# Design review: a nanobody against a Pseudomonadaceae adenylate cyclase

Target sequence, possibly a single domain of the adenylate cyclase: MQNAVEIQLQLPKPVAEALLTSLREELRQGLQLHWYDDRYRTVPAGLRSGRILTDYPALAGHKRTIGALQAALTAAQ

Starting nanobody: QVQLVESGGGMVQPGGSLRLSCAASGFTDDFDFMSWVRRAPGKGPEWVSTIIDFIDLTYYADSVKGRFTISRDNAKNTLYLQMNSLKPEDTALYYCARVTLDDDSLSQEVHWGQGTQVTVSS

Structure prediction before any mutation:
């Protein structure tokens, strides 16, 4: 809650869908890039993605934004 | 109230196949990670496979790669583990697990099922 930034946007549906697709691909690539790093090899694999997101705030931001976009698109039909 | 219920275990001969299911209820977040973890007699837990379905990522332990396939049916909120070419060393109690990532990143919450027994013997 501390230092949180609130953002409100209206996007055309096709733009929101394209952004969602792009963010998913970037998150996929980010997780794959780090998955076998020496830093994470000793982390149980079931917890490894959470550890990567903790270390790379931009990837955590992708995950959060993906969730929000998916929820908004579902609500819009 | 979250629930994970495994099924599909049983006894099978080496080389056989089984499909495990894990029915999930009470979870509202589509971006959590789901895994299969197994515990063989007298051994600690061993991670088997993880799926991050919303970005089409799957990961497998080396010992099962090529033989096991993890998948999820989002319409049924059910996790599957297809196990082929089973070996005696695959004998274990298999748990499904869901890892919820908190926004504050201070905690990962893991929810477990009660497990389903797989026994591979000649």
């Amino acid at each position: 809650m501390q230092n949180a930034v609130e953002i409100q946007l209206q996007l055309p549906k096709p733009v929101a869908e394209a952004l969602l697709t792009s963010l998913r691909e970037e998150l996929r690539q980010g997780l794959q890039l780090h998955w076998y790093d020496d830093r994470y090899r000793t982390v149980p694999a079931g917890l490894r993605s959470g550890r990567i997101l903790t270390d790379y705030p931009a990837l955590a931001g992708h995950k959060r934004t993906i969730g929000a976009l998916q929820a908004a698109l579902t609500a819009a039909q | 109230q979250v629930q994970l219920v495994e099924s599909g275990g049983g006894m099978v001969q080496p080389g056989g196949s089984l499909r495990l299911s894990c029915a999930a209820s009470g979870f509202t977040d589509d971006f959590d990670f789901m895994s299969w973890v197994r515990r063989a007699p007298g051994k600690g837990p061993e991670w088997v496979s993880t799926i991050i379905d919303f970005i089409d990522l799957t990961y497998y332990a080396d010992s099962v790669k090529g033989r096991f396939t993890i998948s999820r049916d989002n319409a049924k909120n059910t996790l599957y583990l297809q196990m082929n070419s089973l070996k005696p060393e695959d004998t274990a109690l298999y748990y499904c697990a869901r890892v919820t990532l908190d926004d504050d990143s201070l905690s990962q919450e893991v929810h477990w099922g009660q497990g389903t027994q797989v026994t591979v013997s000649s």

The site was almost entirely helical and spanned three stretches of the target: Arg24 to Tyr36, Ala45 to Thr54, and Ala60 to Gln70. It mixed hydrophobic residues such as Leu27, Trp35 and Ile66 with basic ones such as Arg28, Lys63 and Arg64.

All structures and changes in binding came from computation, with no experimental measurement. Residues are numbered sequentially along each chain, without an antibody scheme. Each design was built on and compared with the best one so far, called the reference.

## 1. Positions 33 and 55

The first design put aspartate in place of Phe33 in CDR1 and valine in place of Ile55 in CDR2. Neither old residue had assignable contacts, because the starting nanobody could not be placed reliably. For this variant, the predicted strength of binding grew greatly, and it became the reference.

Asp33 formed a hydrogen bond to target Ser49 and a salt bridge with target Lys63, while Val55 rested against target Leu27 and Arg28. Charge pairing or reduced bulk may have helped, but the two mutations' effects could not be separated.

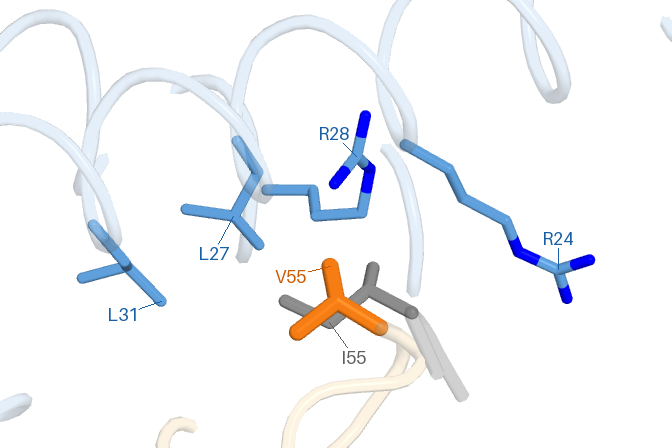
Valine (orange) in place of Ile55 (gray), with target Arg24, Leu27, Arg28 and Leu31 in blue. Throughout, dashed lines are the polar contacts of just the one model drawn; a bond that most other predictions lack is treated as absent in the text.

## 2. Positions 53 and 59

In CDR2, glutamate went in place of Asp53, which grazed target Lys63, and phenylalanine in place of Tyr59, which lay against target Trp35. After these mutations, the binder was predicted to bind more loosely, and the reference stood.

Glu53 still only grazed the lysine, and Phe59 met target Trp35 and Tyr36. Packing also increased elsewhere, so the contacts did not explain the decline.

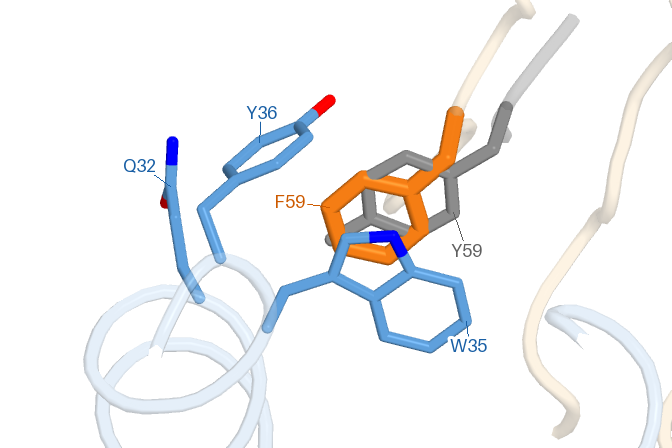
Phenylalanine in place of Tyr59, with target Gln32, Trp35 and Tyr36.

## 3. Positions 31 and 50

This design had glutamate in place of Phe31 in CDR1 and serine in place of Thr50 in CDR2. Phe31 had packed against target Leu53, Ala60 and Lys63, while Thr50 skimmed target Ala45 and Gly46. Once both mutations were in the sequence, computed affinity was lower, and neither was kept.

Glu31 formed a salt bridge with target Arg24, and Ser50 behaved like the threonine. The new charge pair probably did not repay the lost hydrophobic packing, although the serine may have contributed.

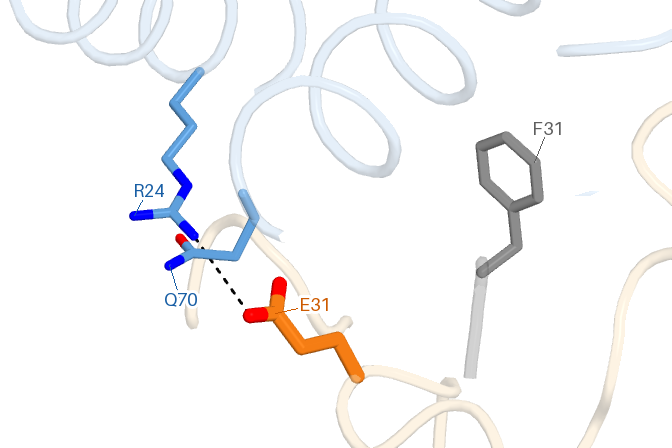
Glutamate in place of Phe31, with the old binder laid onto the new pose and target Arg24 and Gln70 shown.

## 4. Position 103

Threonine went in place of Asp103, a CDR3 residue that formed a salt bridge with target Arg64. In the prediction, this left the binder about as potent at binding as the reference, so Asp103 stayed.

Thr103 hydrogen-bonded to the same arginine, and binder Leu101 gained packing against target Leu53. Together these may have offset the lost charge pair.

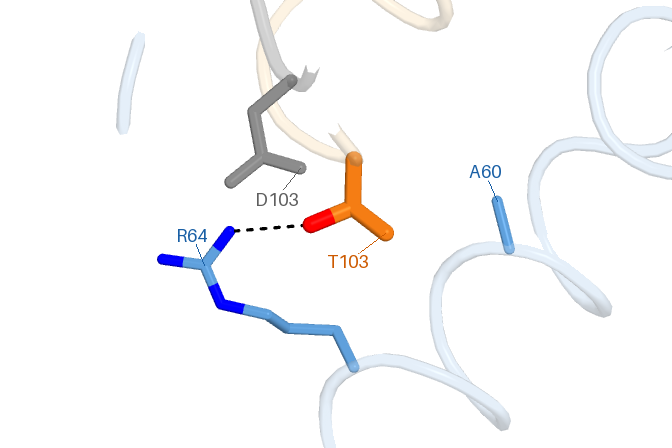
Threonine in place of Asp103, with target Ala60 and Arg64.

## 5. Position 59

Histidine went in place of Tyr59, the CDR2 ring lying against target Trp35. For the histidine variant, the modelled strength of binding persisted, and the reference was retained.

His59 touched target Trp35 and Ala45, while the binder's framework Trp47 shifted from target Ala45 to Pro44, Gly46 and Leu47. A smaller, more polar ring apparently served this patch about equally well.

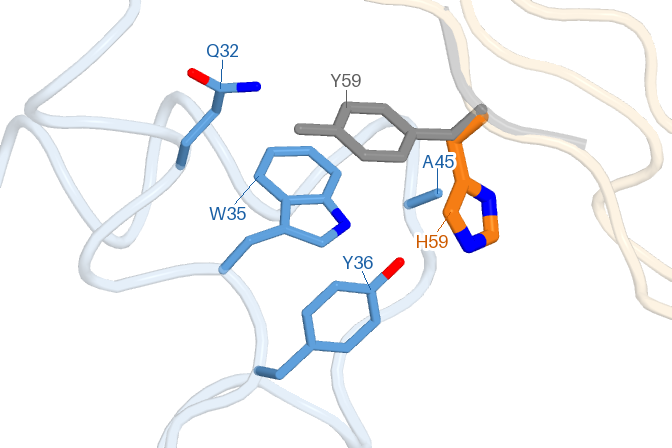
Histidine in place of Tyr59, with target Gln32, Trp35, Tyr36 and Ala45.

## 6. Position 101

Asparagine went in place of Leu101 in CDR3, which only brushed target Thr54. After this mutation, the binder was expected to bind much as before, and the leucine stayed.

Asn101 made only glancing contact with target Lys63. The leucine had probably buried too little surface for a polar replacement to matter.

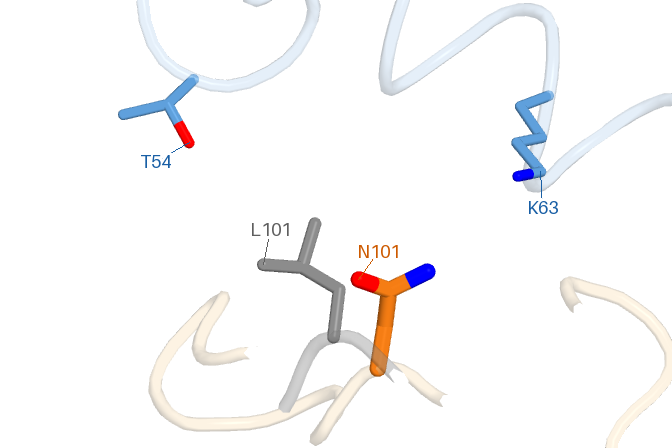
Asparagine in place of Leu101, with target Thr54 and Lys63.

## 7. Positions 33, 55 and 99

This design put phenylalanine in place of Asp33, isoleucine in place of Val55, and isoleucine in place of Val99 in CDR3. Asp33 had engaged target Ser49 and Lys63, Val55 target Leu27 and Arg28, and Val99 target Leu47. With all three in the sequence, predicted affinity was far lower, and they were discarded.

No reliable pose remained. Two of the mutations restored starting residues, which supported the inference that Phe33, Ile55 or both fitted poorly. The effect of Ile99 was unresolved.

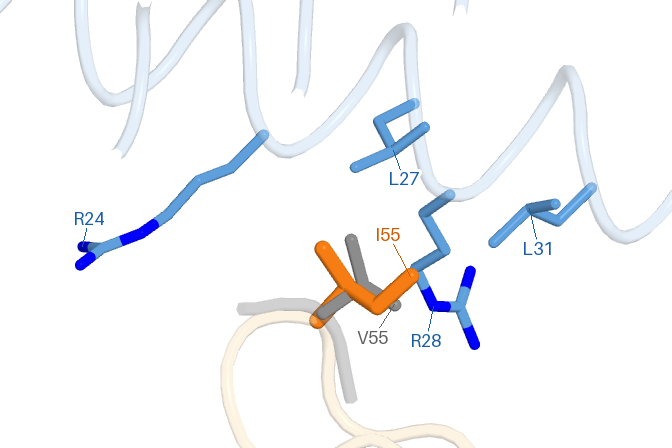
Isoleucine in place of Val55, with target Arg24, Leu27, Arg28 and Leu31.

## 8. Positions 50, 54 and 57

CDR2 received tyrosine in place of Thr50, tryptophan in place of Phe54, and serine in place of Leu57. Thr50 had skimmed target Ala45 and Gly46. Phe54 had packed against target Lys63, Ile66, Gly67 and Gln70, and Leu57 against target Arg28, Leu31 and Gln32. These mutations were predicted to render the binder far less potent at binding than the reference, and none was kept.

The binder could no longer be placed with confidence. Larger rings may have crowded the interface while serine removed hydrophobic surface, but no single cause was established.

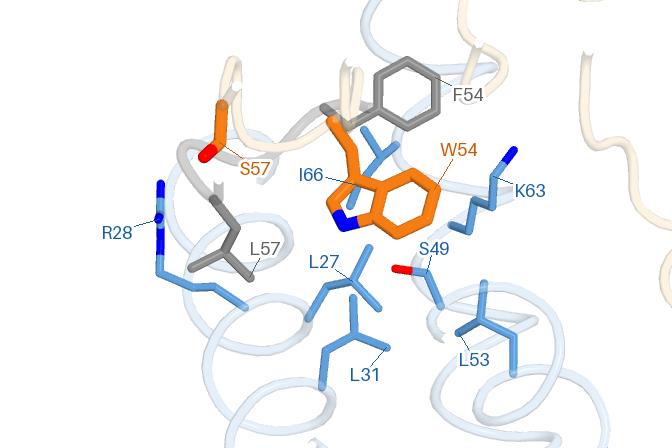
Tryptophan in place of Phe54 and serine in place of Leu57, with target residues including Leu27, Arg28, Leu31, Lys63 and Ile66.

## 9. Position 31

Leucine went in place of Phe31, the CDR1 ring against target Leu53, Ala60 and Lys63. For the leucine variant, the computed strength of binding grew, making it the new reference.

Binder Leu31 packed against target Lys63 and hydrogen-bonded to it through the backbone. Binder Val55 gained packing with target Arg24, as did Asp103 with target Arg64. A smaller but still hydrophobic side chain may have let the loops settle more favorably.

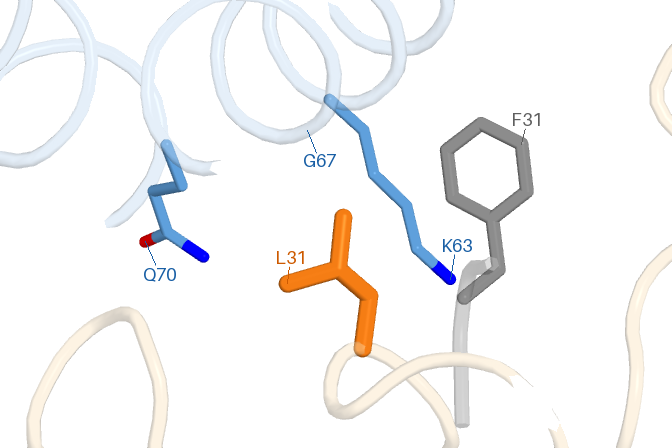
Leucine in place of Phe31, with the old binder laid onto the new pose and target Lys63, Gly67 and Gln70 shown.

## 10. Positions 35 and 101

Threonine went in place of Ser35 in CDR1, and phenylalanine in place of Leu101. Both old residues made marginal contacts, Ser35 with target Gly46 and Leu101 with target Gly50, Leu53 and Lys63. After these mutations, the binder was predicted to bind about as before, so the reference held.

Thr35 remained peripheral, while Phe101 settled against target Gly50 and Leu53. Binder Asp103 and Leu106 lost packing with target Arg64 and Ala60, respectively, perhaps cancelling that gain.

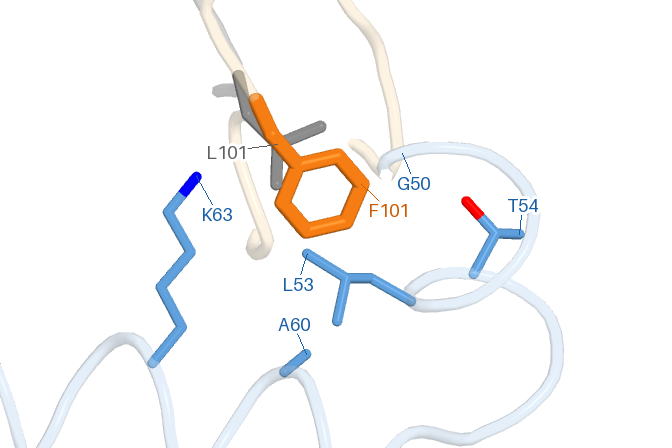
Phenylalanine in place of Leu101, with target Gly50, Leu53, Thr54, Ala60 and Lys63.

## 11. Positions 57 and 59

Glutamate went in place of Leu57, which sat against target Arg28, Leu31 and Gln32, and tryptophan in place of Tyr59, which met target Trp35. Once both were present, expected affinity was much lower, and the design was set aside.

It yielded no trustworthy pose. A carboxylate may have been costly beside target Leu31 despite the nearby arginine, or the tryptophan may have been too large.

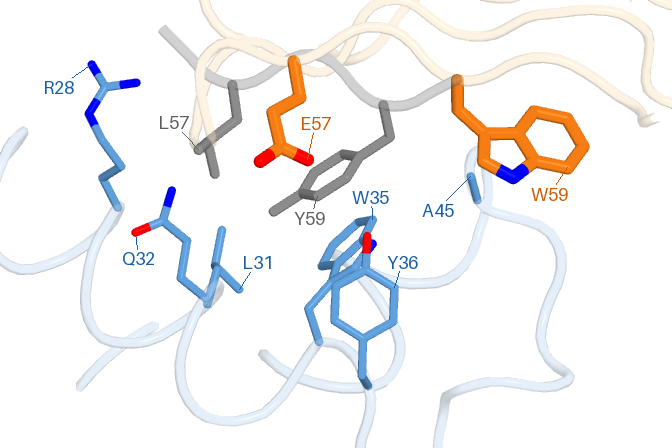
Glutamate in place of Leu57 and tryptophan in place of Tyr59, with target residues including Arg28, Leu31, Gln32 and Trp35.

## 12. Positions 33, 101 and 107

This design put proline in place of Asp33, phenylalanine in place of Leu101, and threonine in place of Ser107 in CDR3. In the reference, Asp33 hydrogen-bonded to target Ser49, Leu101 brushed target Gly50, Leu53 and Lys63, and Ser107 had no consistent partner. The mutations rendered the binder more potent at binding in the prediction, and all three entered the reference.

Pro33 lightly touched target Gly46 and Ser49, Phe101 packed against target Gly50 and Leu53, and Thr107 stayed unengaged. Binder Asp30 gained a hydrogen bond to target Gln70 and Thr50 settled onto target Ala45, while binder Ile52, Phe54 and Asp103 gave up some contact. Proline may have shaped CDR1 favorably, since Phe101 had brought no net gain in design 10, but no mutation was isolated.

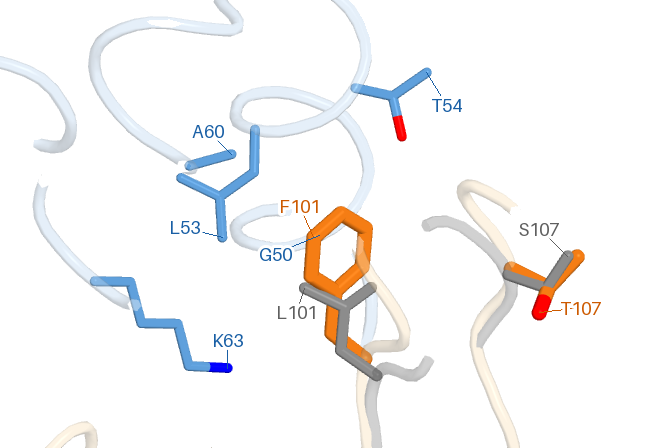
Phenylalanine in place of Leu101 and threonine in place of Ser107, with target Gly50, Leu53, Thr54, Ala60 and Lys63.

## 13. Position 50

Aspartate went in place of Thr50, which now rested on target Ala45. For the aspartate variant, the predicted strength of binding shrank, and threonine stayed.

Asp50 contacted target Ala45 and Gly46 and hydrogen-bonded to the glycine's backbone. Binder Trp47 shifted, binder Leu31 lost its hydrogen bond to target Lys63, and Phe54 left target Ile66. Burying a charge against this uncharged patch may have cost more than the new bond returned.

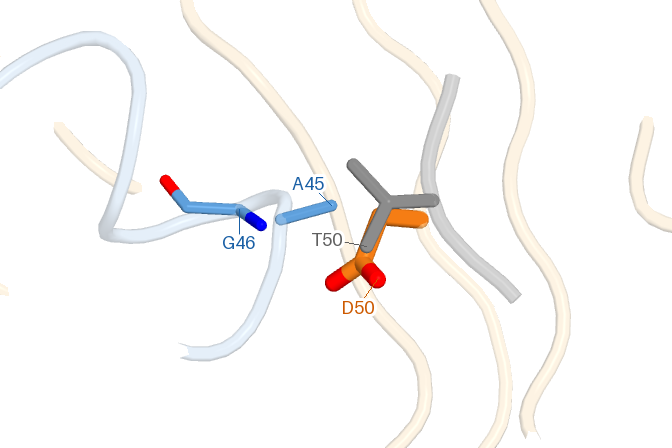
Aspartate in place of Thr50, with target Ala45 and Gly46.

## 14. Position 54

Tryptophan alone went in place of Phe54, which lay against target Leu27, Lys63 and Ile66. After this mutation, the binder was modelled as binding far more loosely, and phenylalanine was retained.

Trp54 packed against target Leu27 and Leu31 and made a backbone hydrogen bond to target Arg24. Polar contacts appeared elsewhere, but binder Leu31 lost its hydrogen bond to target Lys63, and binder Trp47 and Val55 lost some packing. The larger ring probably could not fit the phenylalanine's space between the helices.

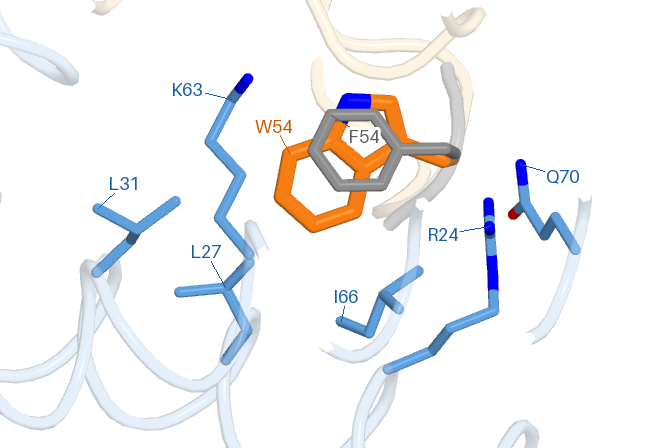
Tryptophan in place of Phe54, with target Arg24, Leu27, Leu31, Lys63, Ile66 and Gln70.

## 15. Position 56

Asparagine went in place of Asp56 in CDR2, whose backbone hydrogen-bonded to target Arg28. Once asparagine was in the sequence, computed affinity was essentially unchanged, and the reference stood.

The hydrogen bond survived. Because it used the binder's backbone, the side chain's charge probably mattered little.

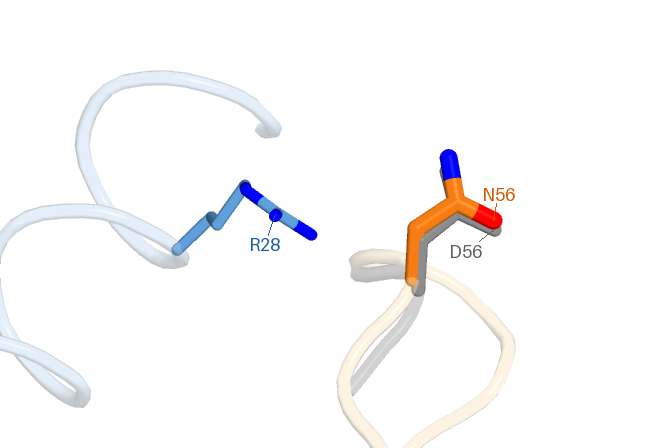
Asparagine in place of Asp56, with target Arg28.

## 16. Positions 31 and 108

Tyrosine went in place of binder Leu31, which packed against and hydrogen-bonded to target Lys63. Aspartate went in place of Gln108 in CDR3, which lay against target Leu47 and Gly50 and hydrogen-bonded to that leucine's backbone. The pair was predicted to render the binder much less potent at binding than the reference, and was dropped.

Tyr31 moved to target Gln70, and Asp108 only grazed target Leu47, Gly50 and Arg51. Binder Asp29 gained a salt bridge with target Lys63, but Asp30 lost its bond to target Gln70 and Val55 its packing with target Arg24. Tyrosine's bulk may have displaced CDR1, while aspartate lacked glutamine's reach and hydrogen-bond donor. Either could have been responsible.

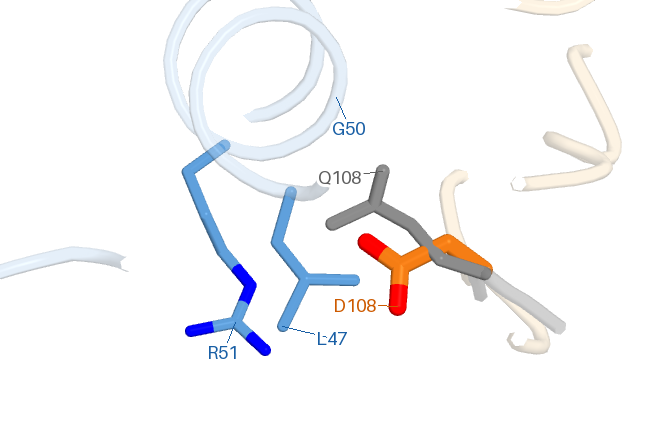
Aspartate in place of Gln108, with target Leu47, Gly50 and Arg51.

## The final design and what the target favored

Design 12 was the best overall, with a confidently modelled interface and far stronger predicted binding than the start. It carried Leu31, Pro33, Val55, Phe101 and Thr107.

Final sequence: QVQLVESGGGMVQPGGSLRLSCAASGFTDDLDPMSWVRRAPGKGPEWVSTIIDFVDLTYYADSVKGRFTISRDNAKNTLYLQMNSLKPEDTALYYCARVTFDDDSLTQEVHWGQGTQVTVSS

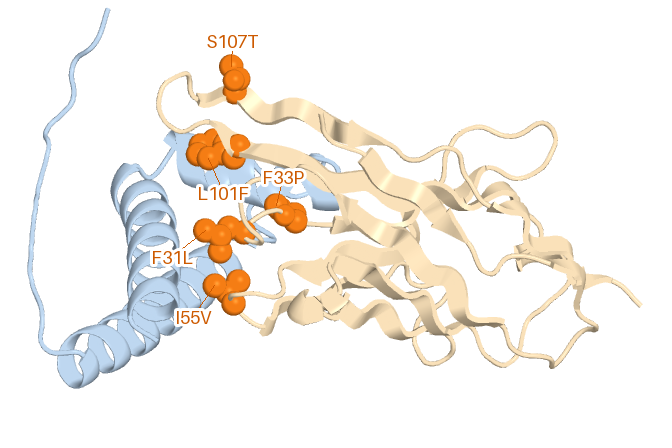
The final complex, with the target in pale blue, the binder in pale orange and side chains differing from the start as orange spheres.

The predictions favored a hydrophobic CDR2 of carefully limited bulk. Binder Phe54 bridged target Leu27 and Ile66, Val55 and Leu57 covered the helix around target Arg28, and Ile52 and Tyr59 met target Trp35. In CDR1, they favored leucine at 31 against target Lys63 and, less certainly, a compact residue at 33. In CDR3, Val99, Phe101 and Gln108 covered the target from Leu47 to Leu53, while aspartate or threonine at 103 engaged target Arg64. There was also latitude at binder position 101, and for asparagine at 56 or histidine at 59.

The clearest mutations to avoid were tryptophan at 54 and aspartate at 50. Combined mutations also cast doubt on polar residues at 57, glutamate or tyrosine at 31, aspartate at 108, and Phe33 together with Ile55. Although the site was rich in basic residues, the predictions favored well-fitted nonpolar side chains and preserved backbone hydrogen bonds more consistently than added negative charge.